Target, alpha-amylase from Streptomyces: MRTRRTTVATLTATALLGSGLALTASPAYAAPAPSCVKTRVYNTASDYTVQVRNACDRTVRVKIVMRLGRDSKCTTLRKGQYLYHRTTGLQTWKETVTC

Starting minibinder: GGGGKGKKLVDPKKYERKKKRLLRMMRKLKKIIRRKIRKAKNSPKKRERYKHYLMVVKMKEKGVKKLKEATEDNLESLEIVKRLMRRILRLINA

Here is the predicted structure of the unmutated complex.
Amino acid sequence: MRTRRTTVATLTATALLGSGLALTASPAYAAPAPSCVKTRVYNTASDYTVQVRNACDRTVRVKIVMRLGRDSKCTTLRKGQYLYHRTTGLQTWKETVTC
Amino acid sequence: GGGGKGKKLVDPKKYERKKKRLLRMMRKLKKIIRRKIRKAKNSPKKRERYKHYLMVVKMKEKGVKKLKEATEDNLESLEIVKRLMRRILRLINA
Repeated sequence: MRTRRTTVATLTATALLGSGLALTASPAYAAPAPSCVKTRVYNTASDYTVQVRNACDRTVRVKIVMRLGRDSKCTTLRKGQYLYHRTTGLQTWKETVTC
Repeated sequence: GGGGKGKKLVDPKKYERKKKRLLRMMRKLKKIIRRKIRKAKNSPKKRERYKHYLMVVKMKEKGVKKLKEATEDNLESLEIVKRLMRRILRLINA
């Protein structure tokens, strides 16, 4: 079985525009994705797939953080879009974060 | 997980023999990893990494046990898992 990553490249959603308020984590910390961003892991003997779906009513930018491997690219997901990340299971899902 | 262009069966005795041998290898690998975890008590980074490998072996063992039908797809899955177990063995011995 082959490890594959699938990224949907969409228009970048801009973060906060000069509100002057940095309410979220420090620049070195990626915040957990909102609860409307749904992550599922499908694990079989030969396959390990992380599926992220944007069920929010807005565009989000997310990254899949993996254990023992590279994170996915920061990816813009429009409402209803999916991001898939596949491995053989040595690298496993740790967290889905905003970026 | 099965799937593909259609189910093609293989010799069920050969399939079960390969599955049984793989599960035995995975049990042995778990024992080796548990020993490595105990011996790495003064290295938190090594312990975390070995615990991760143990989790992966346990996870794939559950998947292998679910592969019941002697199909070509399931046989290929056994080979894929075997290669992953060999990779883990190399990583813990590096």

All structures and outcomes here are computed predictions, not measurements.

## Step 1: I80L

I80L has no appreciable effect on predicted binding to the target. In the binder's third helix, I80 rests against S46 of a target loop, whereas leucine only grazes it. This small nonpolar contact appears to contribute little, and the starting design remains the running best.

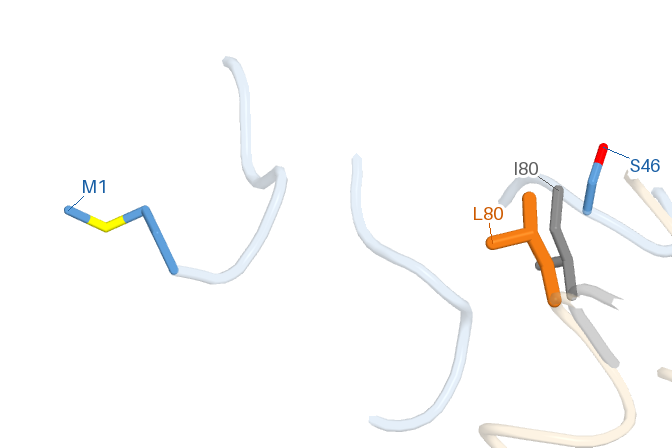
I80L near target S46, with the old side chain in gray, the new one in orange and target residues in blue. Only one of the repeated predictions is pictured each time, with dashes for its possible hydrogen bonds; the text follows the consensus of the predictions, so the two can differ.

## Step 2: V56G

Given V56G, binding is expected to be diminished. V56, in the binder's second helix, lies against target loop residues G89 and L90. Glycine keeps no lasting contact, and binder M55 also loses touch with target T92. The cost may come from the missing nonpolar surface, from glycine's tendency to destabilize helices, or both. Valine stays.

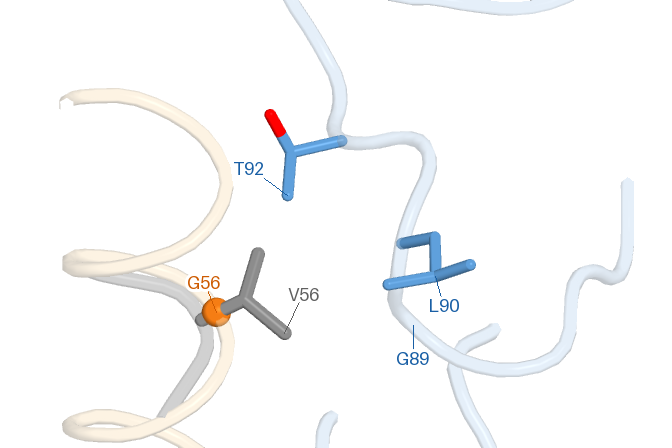
V56G with target G89, L90 and T92.

## Step 3: R87Y

R87Y amounts to a neutral change in the prediction. Arginine and tyrosine both lean on target L90 from the binder's third helix. The hydrocarbon stem of one and the ring of the other seem to serve equally well against a leucine, with no evident need for the charge. R87 is retained.

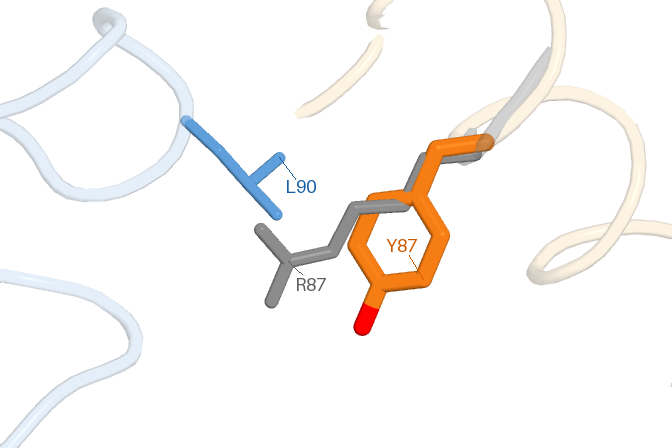
R87Y beside target L90.

## Step 4: L67A

Put simply, L67A is predicted to make the binder stick less tightly. L67 reaches from a binder loop to target A45, a contact that the shorter alanine does not sustain. Leucine's length probably helps shield the target's methyl group from water. The replacement is dropped.

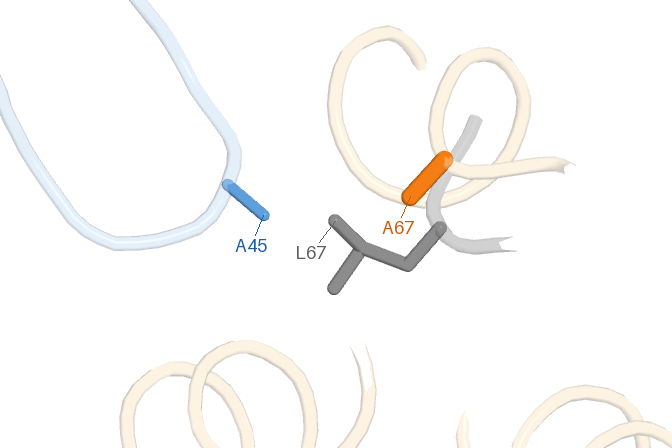
L67A beside target A45.

## Step 5: I80T

With I80T present, the binder's modelled hold stays about the same. Threonine sits against target S46 as isoleucine does, and its hydroxyl gains no hydrogen bond to the target. As with leucine, the position seems tolerant of modest changes in shape. The running best keeps I80.

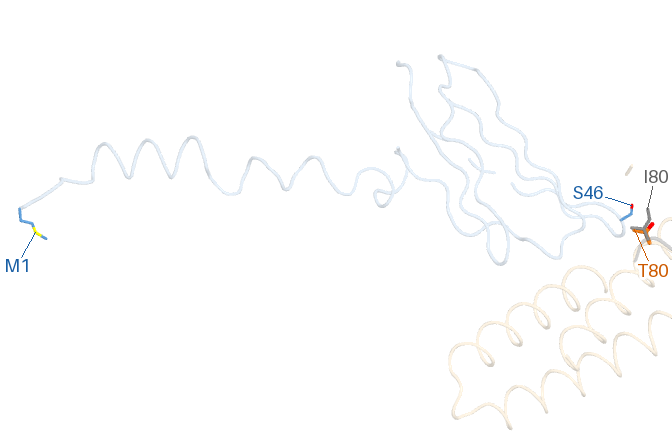
I80T near target S46.

## Step 6: K60M

K60M is strongly unfavorable for predicted binding. From the binder's second helix, K60 hydrogen-bonds to target N43 and to the backbone of T44, A45, D47 and T88, while also touching A45. With methionine, the binder cannot be placed reliably on the target. Methionine has a similar reach but lacks the charged amino group, which suggests that these polar bonds anchor the interface. Lysine stays.

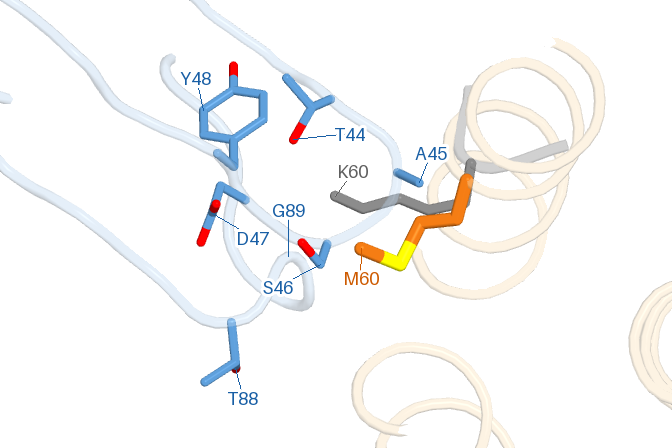
K60M among target T44, A45, D47 and T88.

## Step 7: H52Y

Given H52Y, binding is expected to improve. H52, in the binder's second helix, contacts target R67, L68 and T92 and hydrogen-bonds to the backbone of L90. Tyrosine preserves all of this, adds packing against L90, and bonds to both the side chain and backbone of T92. Its longer, hydroxyl-tipped side chain plausibly suits this mix of polar and nonpolar groups.

Elsewhere, binder M59 meets target G89, while binder M55 and V56 lose target T92 and L90, respectively. H52Y enters the running best.

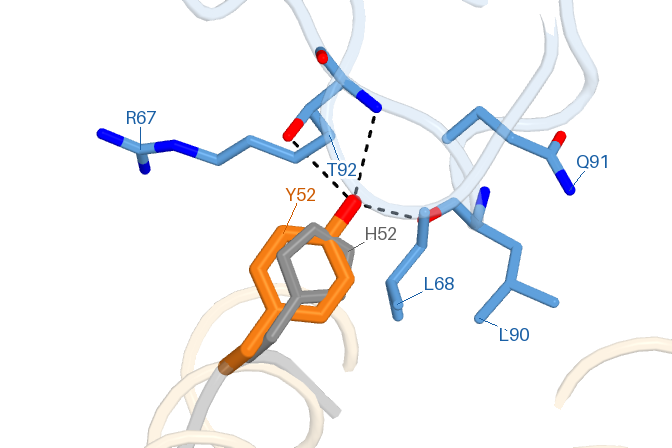
H52Y with target R67, L68, L90 and T92.

## Step 8: Y52V

Y52V is a predicted setback. Valine still touches target R67 and L68 but gives up tyrosine's packing and hydrogen bonds at L90 and T92. Binder K60 also loses its bond to the target T88 backbone, and binder M59 leaves target G89. Binder R49, M55 and V56 pick up contacts, apparently too little compensation for a short, nonpolar side chain. Y52 stays.

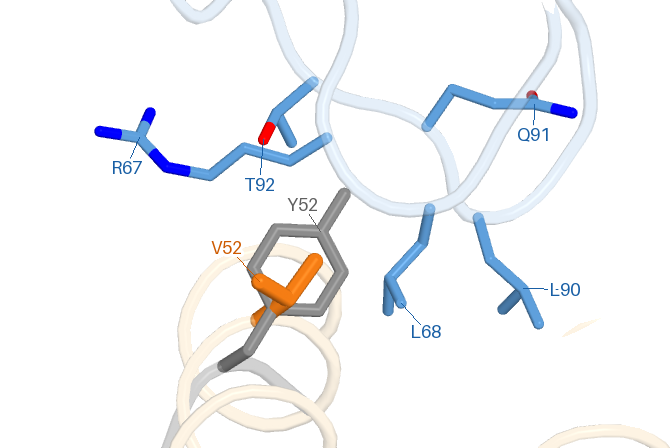
Y52V with target R67, L68, L90 and T92.

## Step 9: K60M alongside Y52

K60M, now in the Y52 design, makes the binder stick far less tightly in the prediction. Once more, no dependable arrangement of the complex emerges. The extra bonds from Y52 seemingly cannot replace those that lysine makes to target N43 and the nearby loop backbones, so K60 is kept.

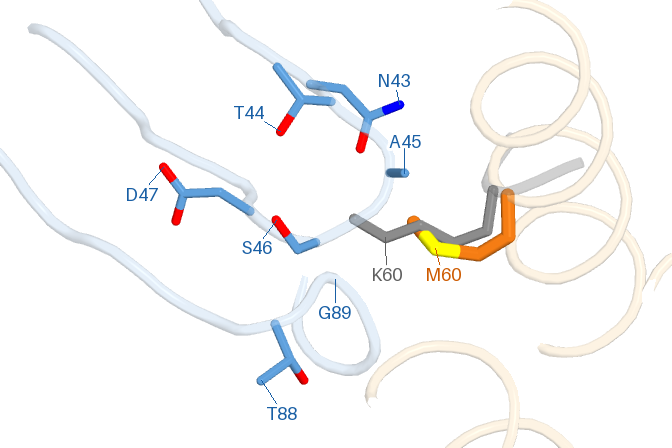
K60M laid onto the earlier design's pose, with target N43, T44, A45, D47 and T88.

## Step 10: S77A

With S77A in place, the binder's grip is expected to hold about steady. S77, in the third helix, hydrogen-bonds to target S46, while alanine only brushes A45 and S46. That bond appears dispensable, perhaps because water can satisfy the target's hydroxyl just as well. The running best retains serine.

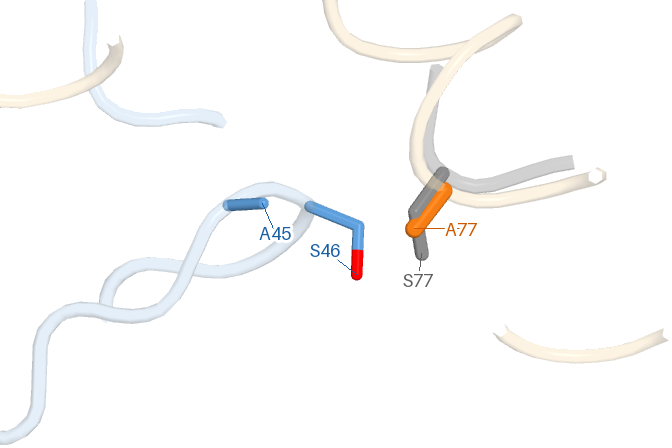
S77A near target A45 and S46.

## Step 11: L84Y

L84Y is computed to be highly unfavorable. L84, in the binder's third helix, rests on target L90. Tyrosine keeps that contact, extends to S46, T88 and G89, and hydrogen-bonds to the backbone of S46 and T88. Meanwhile, binder Y53 loses target L68 and L90, and binder M59 trades target G89 for T92.

The contacts alone do not explain so large a loss, though the bulky ring may strain the fit between the target loops. Leucine stays.

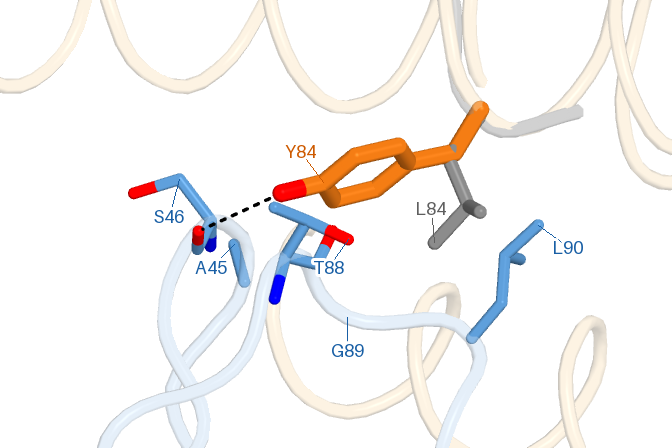
L84Y with target S46, T88, G89 and L90.

## Step 12: I80H

Given I80H, the expectation is improved binding. Histidine maintains the contact with target S46 and also reaches T88, lying against it and hydrogen-bonding to its backbone. A polar ring that spans both target loops may supply what leucine and threonine did not.

Binder M55 gains target T92 and binder L84 gains target G89, while binder Y53 loses target L68 and L90 and binder M59 loses G89. The same losses accompany L84Y, so they are unlikely to decide either outcome. H80 joins Y52 in the running best.

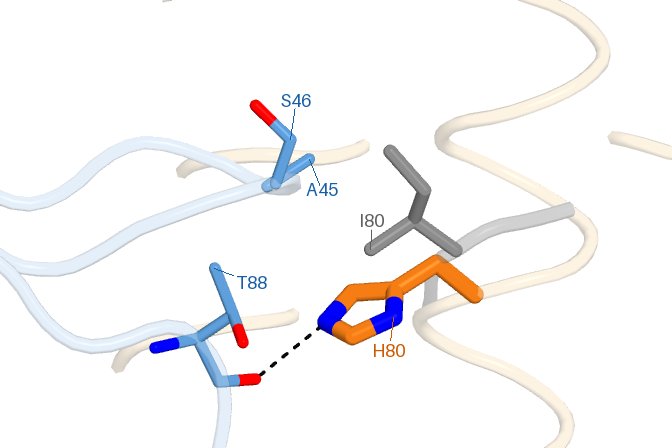
I80H with target A45, S46 and T88.

## Step 13: G63A

G63A is a predicted improvement. G63, in the binder's second helix, only skims target N43, T44 and A45, whereas alanine settles against T44 and A45. Binder S77 gains packing with target A45 as binder K60 loses it. The added methyl group probably fills a small gap and may also steady the helix. A63 is carried forward with Y52 and H80.

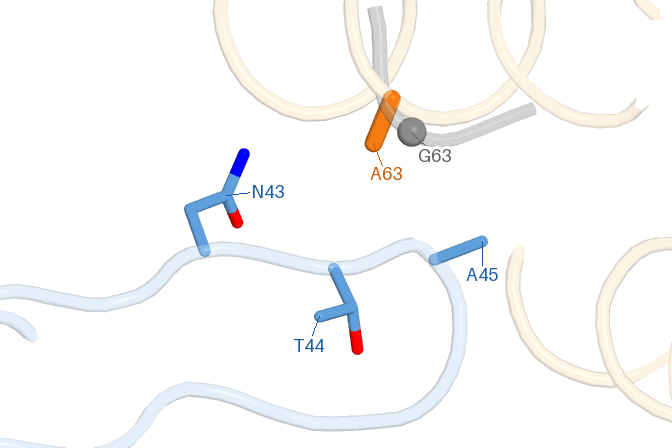
G63A beside target N43, T44 and A45.

## Step 14: A63R

A63R is predicted to make the binder stick much less tightly. Arginine still contacts target T44 and A45 and adds a hydrogen bond to the N43 backbone. However, the backbone of binder M59 loses its bond to target N43, and binder S77 and L84 lose target A45 and G89, respectively.

There are gains too: binder Y52 and Y53 touch target L90, and binder K60 bonds to the target A45 backbone. This mixed picture does not readily account for the size of the drop, but a long, charged side chain may crowd a space suited to a methyl group. Alanine stays.

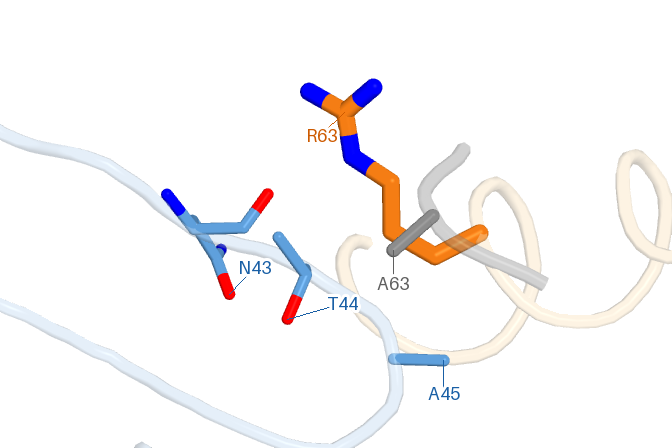
A63R beside target N43, T44 and A45.

## Step 15: Y52H

With Y52H present, the modelled hold loosens. Histidine retains the contacts with target R67, L68 and T92 and the hydrogen bonds to the L90 backbone and T92 side chain, but lacks the bond to the T92 backbone. Binder Y53 gains target L68, and binder S77 loses target A45. The reversal supports the idea that tyrosine's reach to the T92 backbone matters. Y52 is kept.

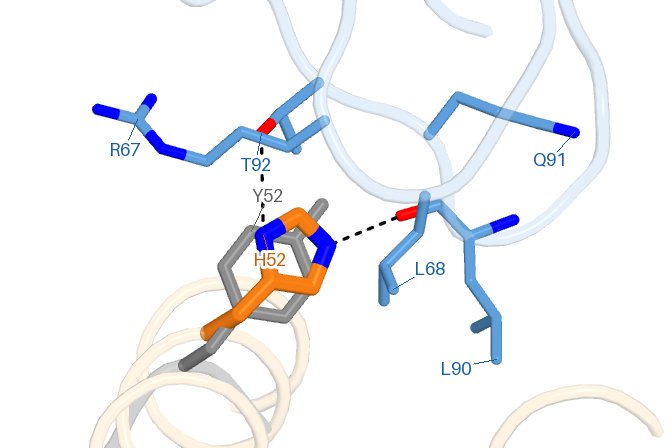
Y52H with target R67, L68, L90 and T92.

## Step 16: Y52T

Y52T is unfavorable for predicted binding. Like valine, threonine touches only target R67 and L68, and its hydroxyl is presumably too close to the helix to recover the bonds to L90 and T92. Binder Y53 and V56 gain target L68 and L90, respectively, while binder S77 loses target A45. The running best is unchanged.

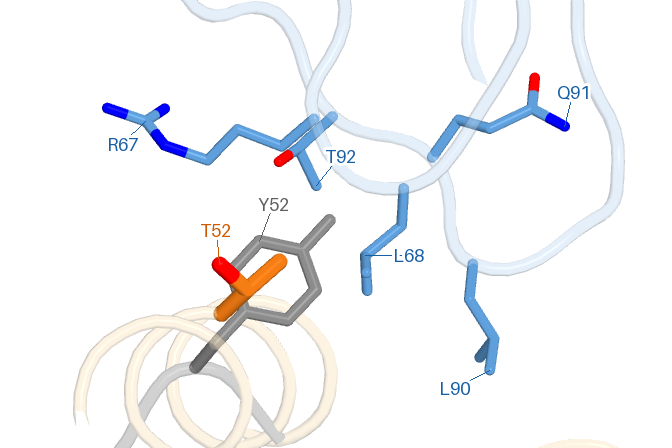
Y52T with target R67, L68, L90 and T92.

## What the predictions favor

The overall best design carries H52Y, G63A and I80H. Its interface is modelled with confidence, and its predicted binding is far better than that of the starting design.

Final sequence: GGGGKGKKLVDPKKYERKKKRLLRMMRKLKKIIRRKIRKAKNSPKKRERYKYYLMVVKMKEKAVKKLKEATEDNLESLEHVKRLMRRILRLINA

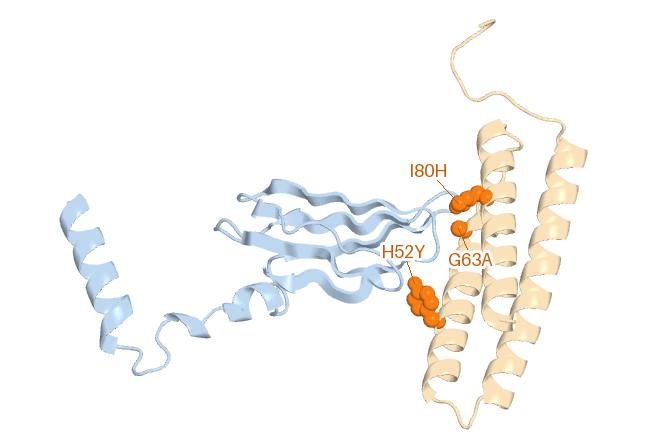
The whole final complex, with the target in pale blue, the binder in pale orange and the side chains introduced by H52Y, G63A and I80H as orange spheres.

Much of this site consists of target loops, and the predictions favor binder side chains that reach their backbone with hydrogen bonds. Lysine at 60 appears to be the anchor, bonding in the final design to target N43 and the backbone of T44 and D47. Tyrosine at 52 lies against target R67 and L68 while bonding to L90 and T92, and histidine at 80 spans target S46 and T88.

Around these, the predictions favor nonpolar side chains of fitting size: valine at 56, alanine at 63 and leucine at 67 by target A45, and leucine at 84 by target G89 and L90. Binder M59, V81 and I88 also make contact but are untested. Positions 77 and 87 tolerate alanine and tyrosine, respectively.

The replacements to avoid are those that remove the amino group at 60, shorten the side chain at 52, 56 or 67, or introduce bulk such as arginine at 63 or tyrosine at 84, where predicted binding falls sharply despite new hydrogen bonds.